The surface that this nanobody covered was mostly helical, a patch where an aromatic ring and several aliphatic side chains lay among glutamates and lysines. It belonged to a single-strand nucleic acid binding transcription factor from Bacilli. Every structure here was predicted, and every change in binding was computed rather than measured.

The target sequence was: MRTLYDVQQLLKRFGIYVYIGKRIWDIELMMVELKKLHENGLIENDEYLPALLILKQEHRKEDEQTKE

The nanobody began as: QVQLQESGGGLVQPGGSLRLSCAASGFISDYTVLSWVRQAPGEGREWVSYIMVFTGSKYYADSVKGRFTIARDNVKNTLYLLMDSLKSDDTAVYYCARSDIRNMRPDGISGIDVWGQGTQVTVSS

Here is the predicted structure of the unmutated complex.
């Protein structure tokens, strides 16, 4: 698991499609949905932790881009 | 059902400071976004700042960045807007607002489902 696309594919396995239309908001919602999958036991730490790391990295990139 | 009530508005000189408070009652979820929106006389509503409840991430309009601070006390279920270095253009009615992140639109306003009654902020010499 390496990219935001890979996290999107993980969420798609559970019928979760995140598209609000603004990248930072999509990342925020993906974090919520990923957490819920983990809390409900649908994914374990071996999928959850790498995916969460990617989302946090992408969130930082978006925050830096909105800063000139 | 969520109810929002603002307080802390008033008259202040340019360069001054105010703290707005918003008491929120009712259900708040991980999908919730809490916002401050303002409306100047004769103008449309303009988003000012919002906070994502789940992550705690905070966002500001360019016009207020560096001067305003949004904060949330989740124990008291209270949203704050700390306004420093106030200017005459900051004169407006300030609303506390709630939306669901799944319904947010680029204008930061169209997805709002609960509005407070507003509190007046006037910046005048």
């Amino acid at each position: 698991m390496r990219t935001l696309y890979d996290v999107q594919q993980l969420l798609k396995r559970f019928g979760i499609y995140v598209y609000i239309g603004k990248r930072i908001w999509d990342i925020e919602l993906m974090m919520v949905e990923l957490k819920k999958l983990h809390e409900n036991g649908l994914i374990e730490n071996d999928e959850y932790l790498p995916a969460l790391l990617i989302l946090k990295q992408e969130h930082r990139k978006e925050d830096e881009q909105t800063k000139e | 059902q969520v109810q929002l009530q603002e307080s802390g508005g008033g008259l202040v000189q340019p360069g001054g400071s105010l703290r707005l408070s918003c008491a929120a009652s009712g259900f708040i979820s991980d999908y919730t976004v809490l916002s401050w929106v303002r409306q100047a006389p004769g103008e449309g509503r303009e988003w000012v700042s919002y906070i994502m409840v789940f992550t705690g991430s905070k966002y500001y309009a360019d016009s207020v960045k560096g001067r305003f601070t949004i904060a949330r006390d989740n124990v008291k279920n209270t949203l704050y807007l700390l306004m420093d270095s106030l200017k005459s253009d900051d004169t407006a009615v300030y609303y506390c607002a709630r939306s669901d992140i799944r319904n947010m639109r680029p204008d930061g306003i169209s997805g709002i489902d609960v509005w407070g009654q507003g509190t007046q902020v006037t910046v005048s010499s």

Numbering ran sequentially along each chain, without an antibody scheme. At the outset, the binder's CDR1 laid Y31 across target L29, V32, E33 and K36, CDR2 gathered around target W25 and E28, and CDR3 met mainly W25 and L29. Each mutant was compared with the parent sequence, meaning the best design up to that point.

The first mutant combined Y50F in CDR2 with I101H in CDR3, and the pair was predicted to be harmless. Without its hydroxyl, binder position 50 still touched target W25 but lost the hydrogen bond to it. The new histidine bonded to the backbone of W25 and kept contact with target E28 and L29, though not I20. These losses and gains may have cancelled, and the parent sequence stayed.

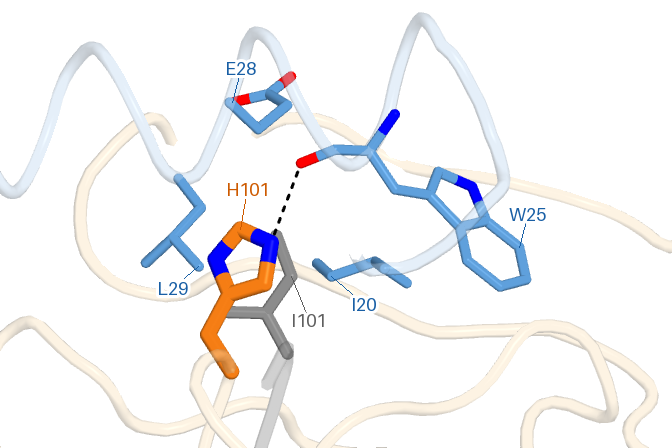
I101H is shown with the old side chain in gray, the new one in orange, and target I20, W25, E28 and L29 in blue. Only one of the repeated predictions is pictured each time, with dashes for its possible hydrogen bonds; the description keeps to bonds found in a majority of the models.

With K58T in CDR2 and G108L in CDR3, predicted binding was stronger. Neither original residue had made a steady contact. The threonine only grazed target K67, while the leucine settled against target W25, where binder Y50 gave up its packing. Covering an indole with an aliphatic side chain was a plausible source of the gain, although this mutant did not separate the two substitutions. Both were carried forward.

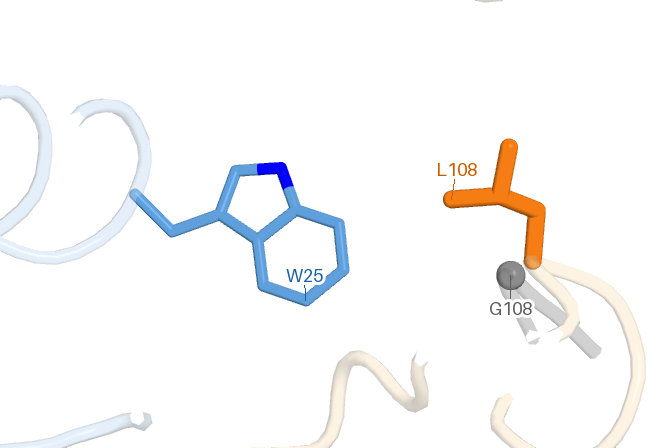
The binder's G108L is shown beside target W25.

A mutant carrying F54L and S57T, both in CDR2, scored below the parent sequence. The leucine kept target M31 and V32 but did not reach K35. The threonine kept the serine's hydrogen bond to target H59 and lost the one to E28, perhaps because its extra methyl group turned the hydroxyl away. Either loss could have mattered, and the pair was dropped.

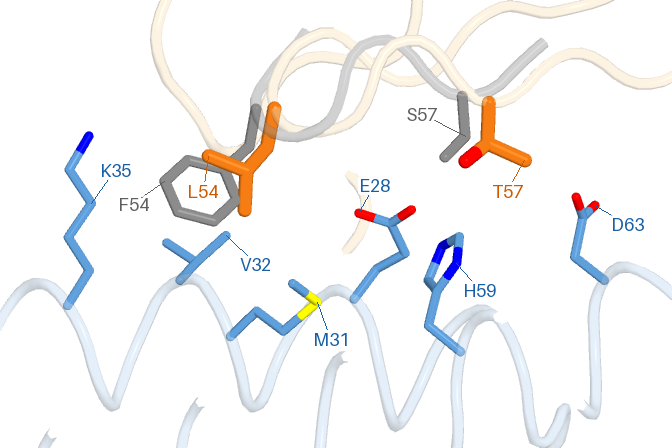
F54L and S57T are shown among target E28, M31, V32, K35, H59 and D63.

M52D, in CDR2, was predicted to be very harmful. The methionine had rested against target W25 and E28, and with aspartate the complex could not be modelled reliably. Putting a carboxylate beside a glutamate while removing nonpolar surface was the likely problem. Methionine stayed.

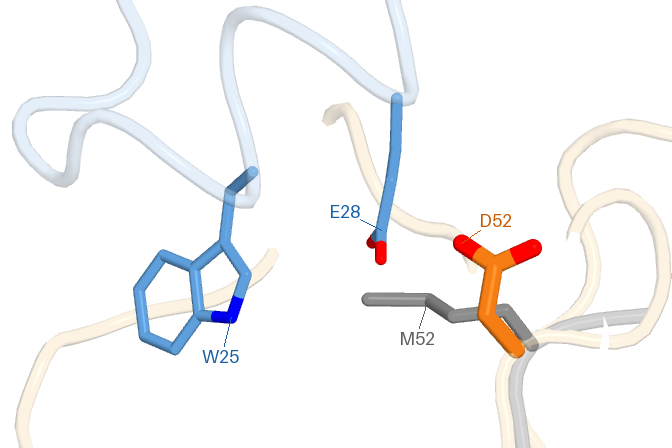
M52D is shown with target W25 and E28.

At the same position, M52F had a positive predicted effect. Phenylalanine met the same target residues, W25 and E28, while binder I101 shifted its packing from W25 to target L29. A broad, rigid ring may have filled this space better than a flexible chain. F52 entered the parent sequence.

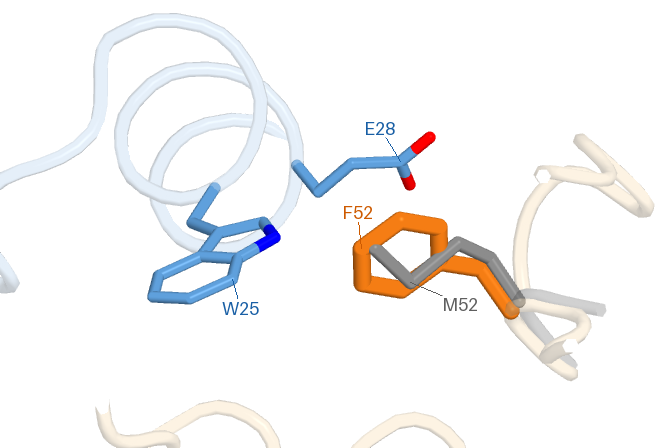
M52F is shown with target W25 and E28.

Next came D30W in CDR1 with I101S in CDR3, and predicted binding was much weaker. The tryptophan spread over target V32, K35, K36 and E39, but gave up the aspartate's salt bridge to K35. The serine only brushed target I20 and L29, where isoleucine had sat against E28 and L29. The wider contact apparently could not repay the lost charge pair, the lost packing, or both. Neither substitution was kept.

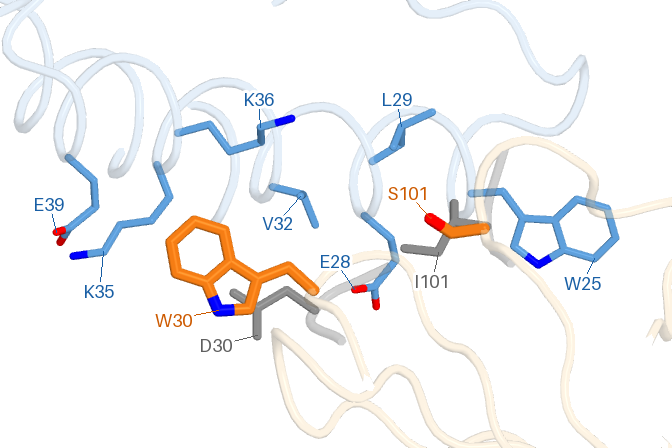
D30W and I101S are shown along target W25, E28, L29, V32, K35, K36 and E39.

The CDR2 mutant F52R scored far below the parent sequence and was set aside. The ring that had lain against target W25 and E28 was gone, and no trustworthy arrangement of the complex emerged. You might have expected arginine to pair with E28, but both charges had now fared badly here, suggesting that the site called for nonpolar packing.

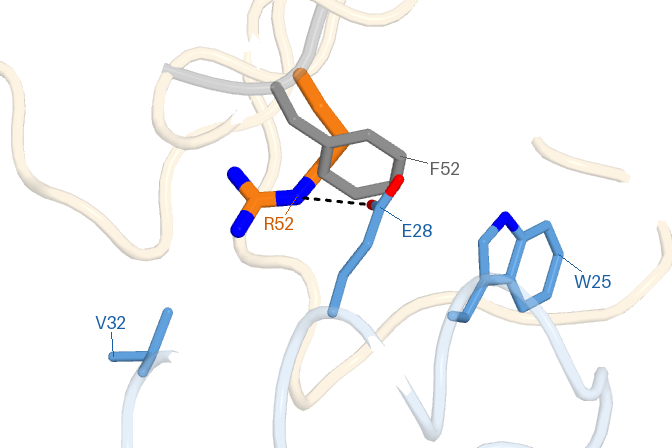
F52R is shown near target W25, E28 and V32.

Together, I101L and L108G in CDR3 had a large negative predicted effect. Leucine at 101 retained the contacts with target E28 and L29, whereas glycine at 108 hardly reached W25. That pointed toward lost coverage of the tryptophan, though the altered branching at 101 could also have contributed. The parent sequence was unchanged.

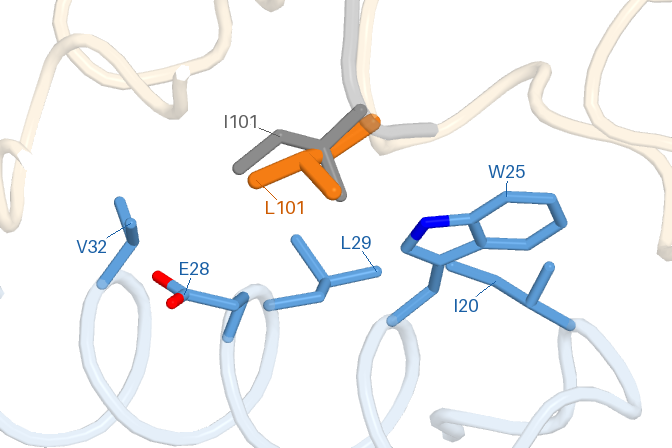
I101L is shown among target I20, W25, E28, L29 and V32.

T55K, in CDR2, made predicted binding much weaker. The threonine had hydrogen-bonded to target E28 and nestled against both E28 and M31. Lysine touched target M31 and H59 and formed no salt bridge with the glutamate. A short, well-placed hydroxyl seemed to be worth more than an opposite charge on a long chain, and T55 remained.

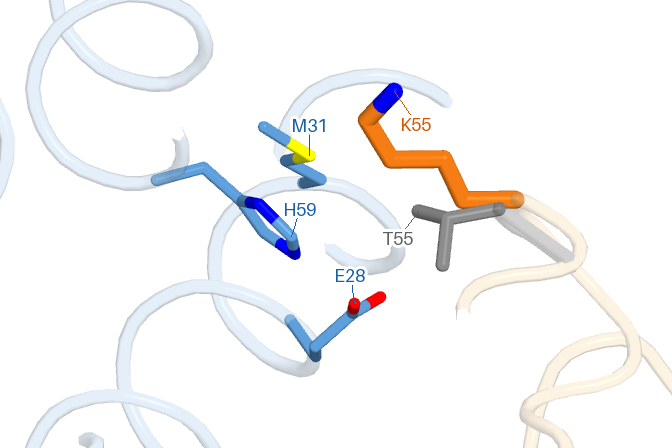
T55K is shown with target E28, M31 and H59.

On its own, F54L in CDR2 was predicted to be helpful, and it was carried forward. Leucine again held target M31 and V32 and let go of K35, so the contacts did not explain the gain. The result cast suspicion on S57T in the earlier pair, although binder position 52 had also changed in the meantime.

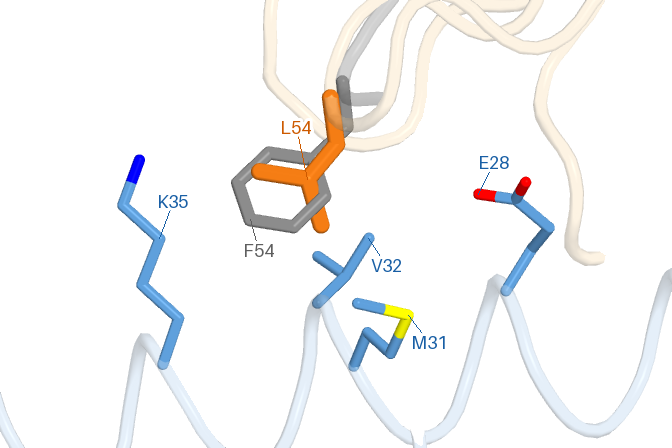
F54L is shown with target E28, M31, V32 and K35.

For F52I in CDR2, the predicted effect was strongly negative. Isoleucine stayed against target E28 but lost W25. Elsewhere, binder L54 lost target M31, and the salt bridge from binder D30 moved from target K35 to K36. Being hydrophobic was apparently not enough without the reach to meet the tryptophan, and phenylalanine was retained.

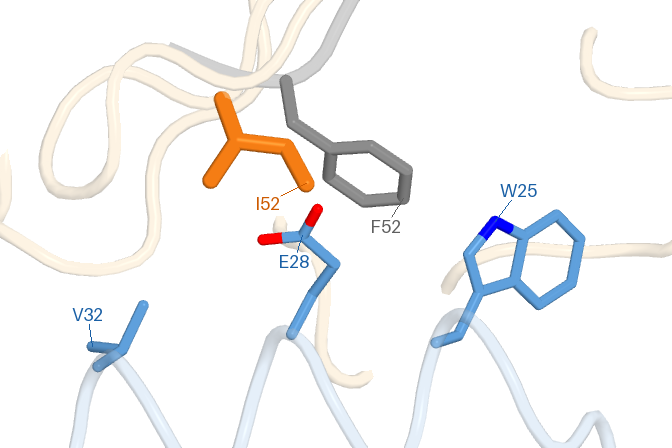
F52I is shown near target W25, E28 and V32.

Combining F52M in CDR2 with L108G in CDR3 gave a mutant that scored far below the parent sequence. Both outgoing side chains had leaned on target W25, and without them the binder could not be placed with confidence. These starting residues had been tolerated together earlier, so their effect probably depended on the surrounding sequence. Both reversions were discarded.

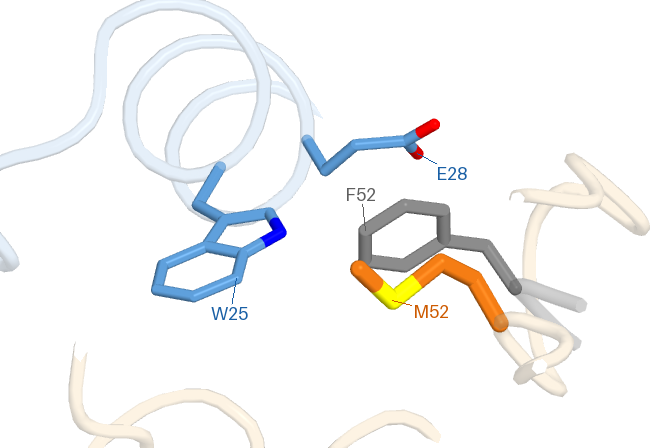
F52M is shown beside target W25 and E28.

Predicted binding was much weaker with S57E in CDR2 and R105D in CDR3. The glutamate lost the serine's hydrogen bond to target H59 and, despite a new salt bridge to target K67, came close to the negative charge of target D63. Binder position 105 only skimmed target W25 before and after. The visible changes were at 57, but the charge reversal at 105 could have shared the blame. Neither was kept.

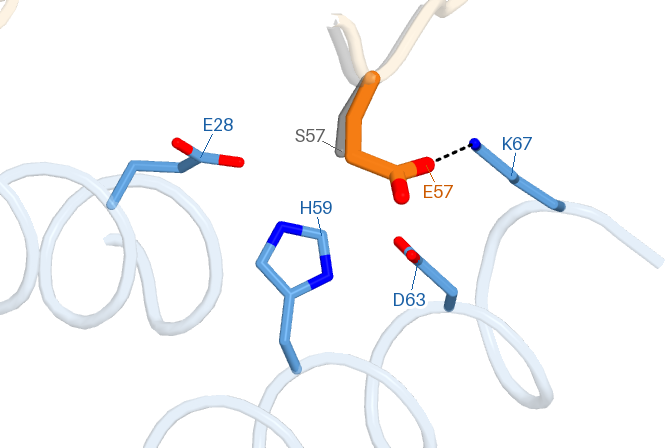
S57E is shown among target E28, H59, D63 and K67.

R105L, in CDR3, scored about level with the parent sequence. Like arginine, leucine made only glancing contact with target W25, so its nonpolar surface presumably had little to bury against. Arginine stayed.

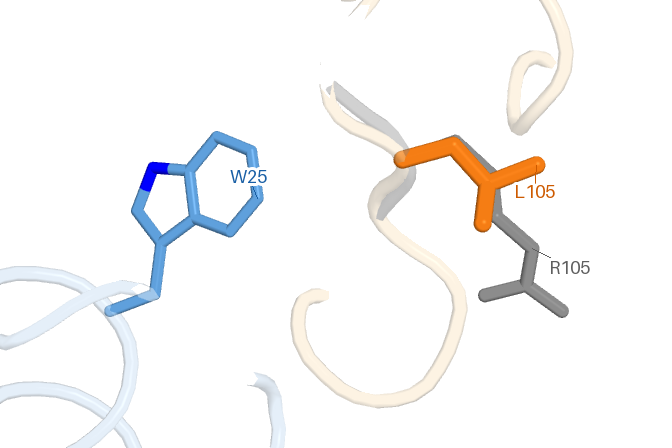
R105L is shown with target W25.

The CDR2 substitution Y50T was predicted to be very harmful and was not adopted. Tyrosine had hydrogen-bonded to target W25, whereas threonine made no lasting contact. Binder L54 also lost target M31, and binder Y59 lost its hydrogen bond to target D63. Since phenylalanine had been tolerated at 50, albeit in a double mutant, the ring may have mattered more than its hydroxyl.

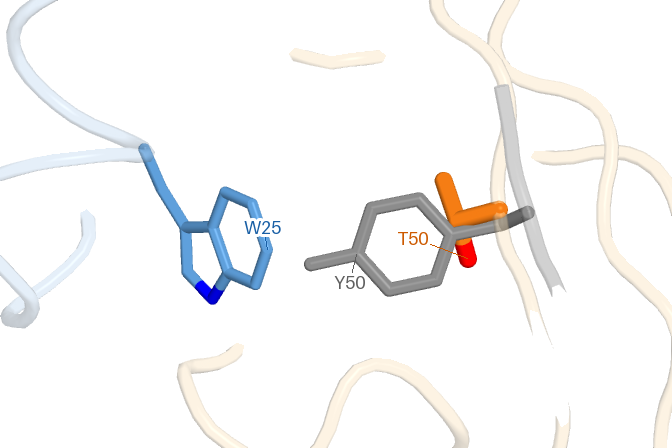
Y50T is shown beside target W25.

T32D in CDR1 with L108V in CDR3 scored above the parent sequence, and both were carried forward. Binder position 32 had no steady contact in either form. Valine kept the contact with target W25, and binder Y50 regained its packing against that ring. The smaller side chain may have left room for both, though an indirect contribution from the new aspartate could not be excluded.

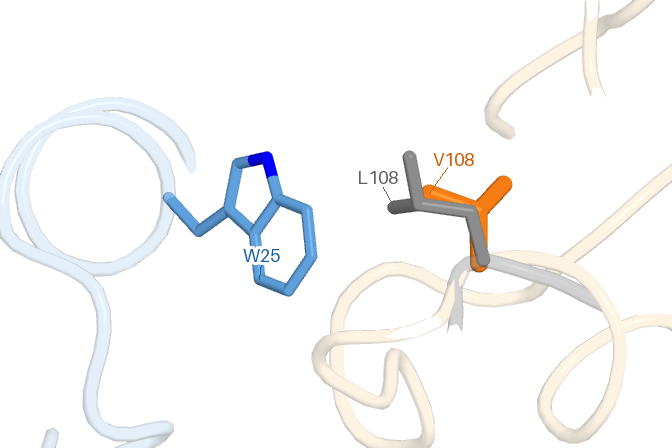
L108V is shown with target W25.

The predicted effect of R105M in CDR3 was neutral. Methionine remained at the fringe of target W25, as arginine and leucine had, which again suggested a peripheral position. The parent sequence was kept.

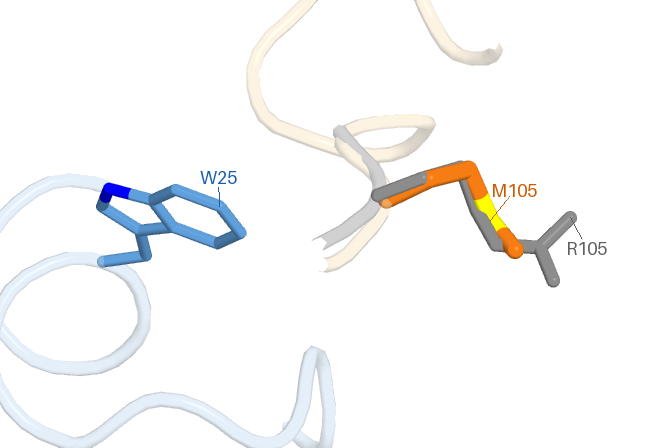
R105M is shown near target W25.

The best design overall therefore carried T32D, M52F, F54L, K58T and G108V. Its interface was modelled with confidence, and its predicted binding was far stronger than that of the starting nanobody.

Its sequence was: QVQLQESGGGLVQPGGSLRLSCAASGFISDYDVLSWVRQAPGEGREWVSYIFVLTGSTYYADSVKGRFTIARDNVKNTLYLLMDSLKSDDTAVYYCARSDIRNMRPDVISGIDVWGQGTQVTVSS

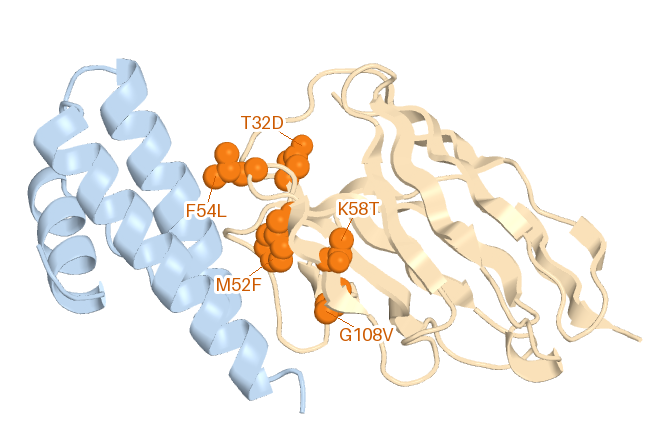
The whole final complex is shown with the target in pale blue, the binder in pale orange, and the side chains that differ from the start as orange spheres.

So what did this target want from a binder? The predictions favored a nonpolar enclosure for target W25, built from aromatic rings at binder positions 50 and 52 and a modest aliphatic side chain at 108, alongside the unvaried M104. They favored small hydroxyl residues, binder T55 and S57, for hydrogen bonds to target E28 and, from S57, to H59. Binder L54 suited target M31 and V32, and the best design kept I101 against target L29 and D30 paired with target K35, although those two were varied only in double mutants. Binder Y31 and Y59 supplied both packing and hydrogen bonds, but no alternatives were tried.

The predictions disfavored a charge or a short branched chain at binder position 52, threonine at 50, and lysine at 55. With less certainty, since the evidence came from paired substitutions, they also argued against glycine at 108, serine at 101, and enlarging S57. Above all, they favored keeping the target's W25 well covered and its E28 hydrogen-bonded.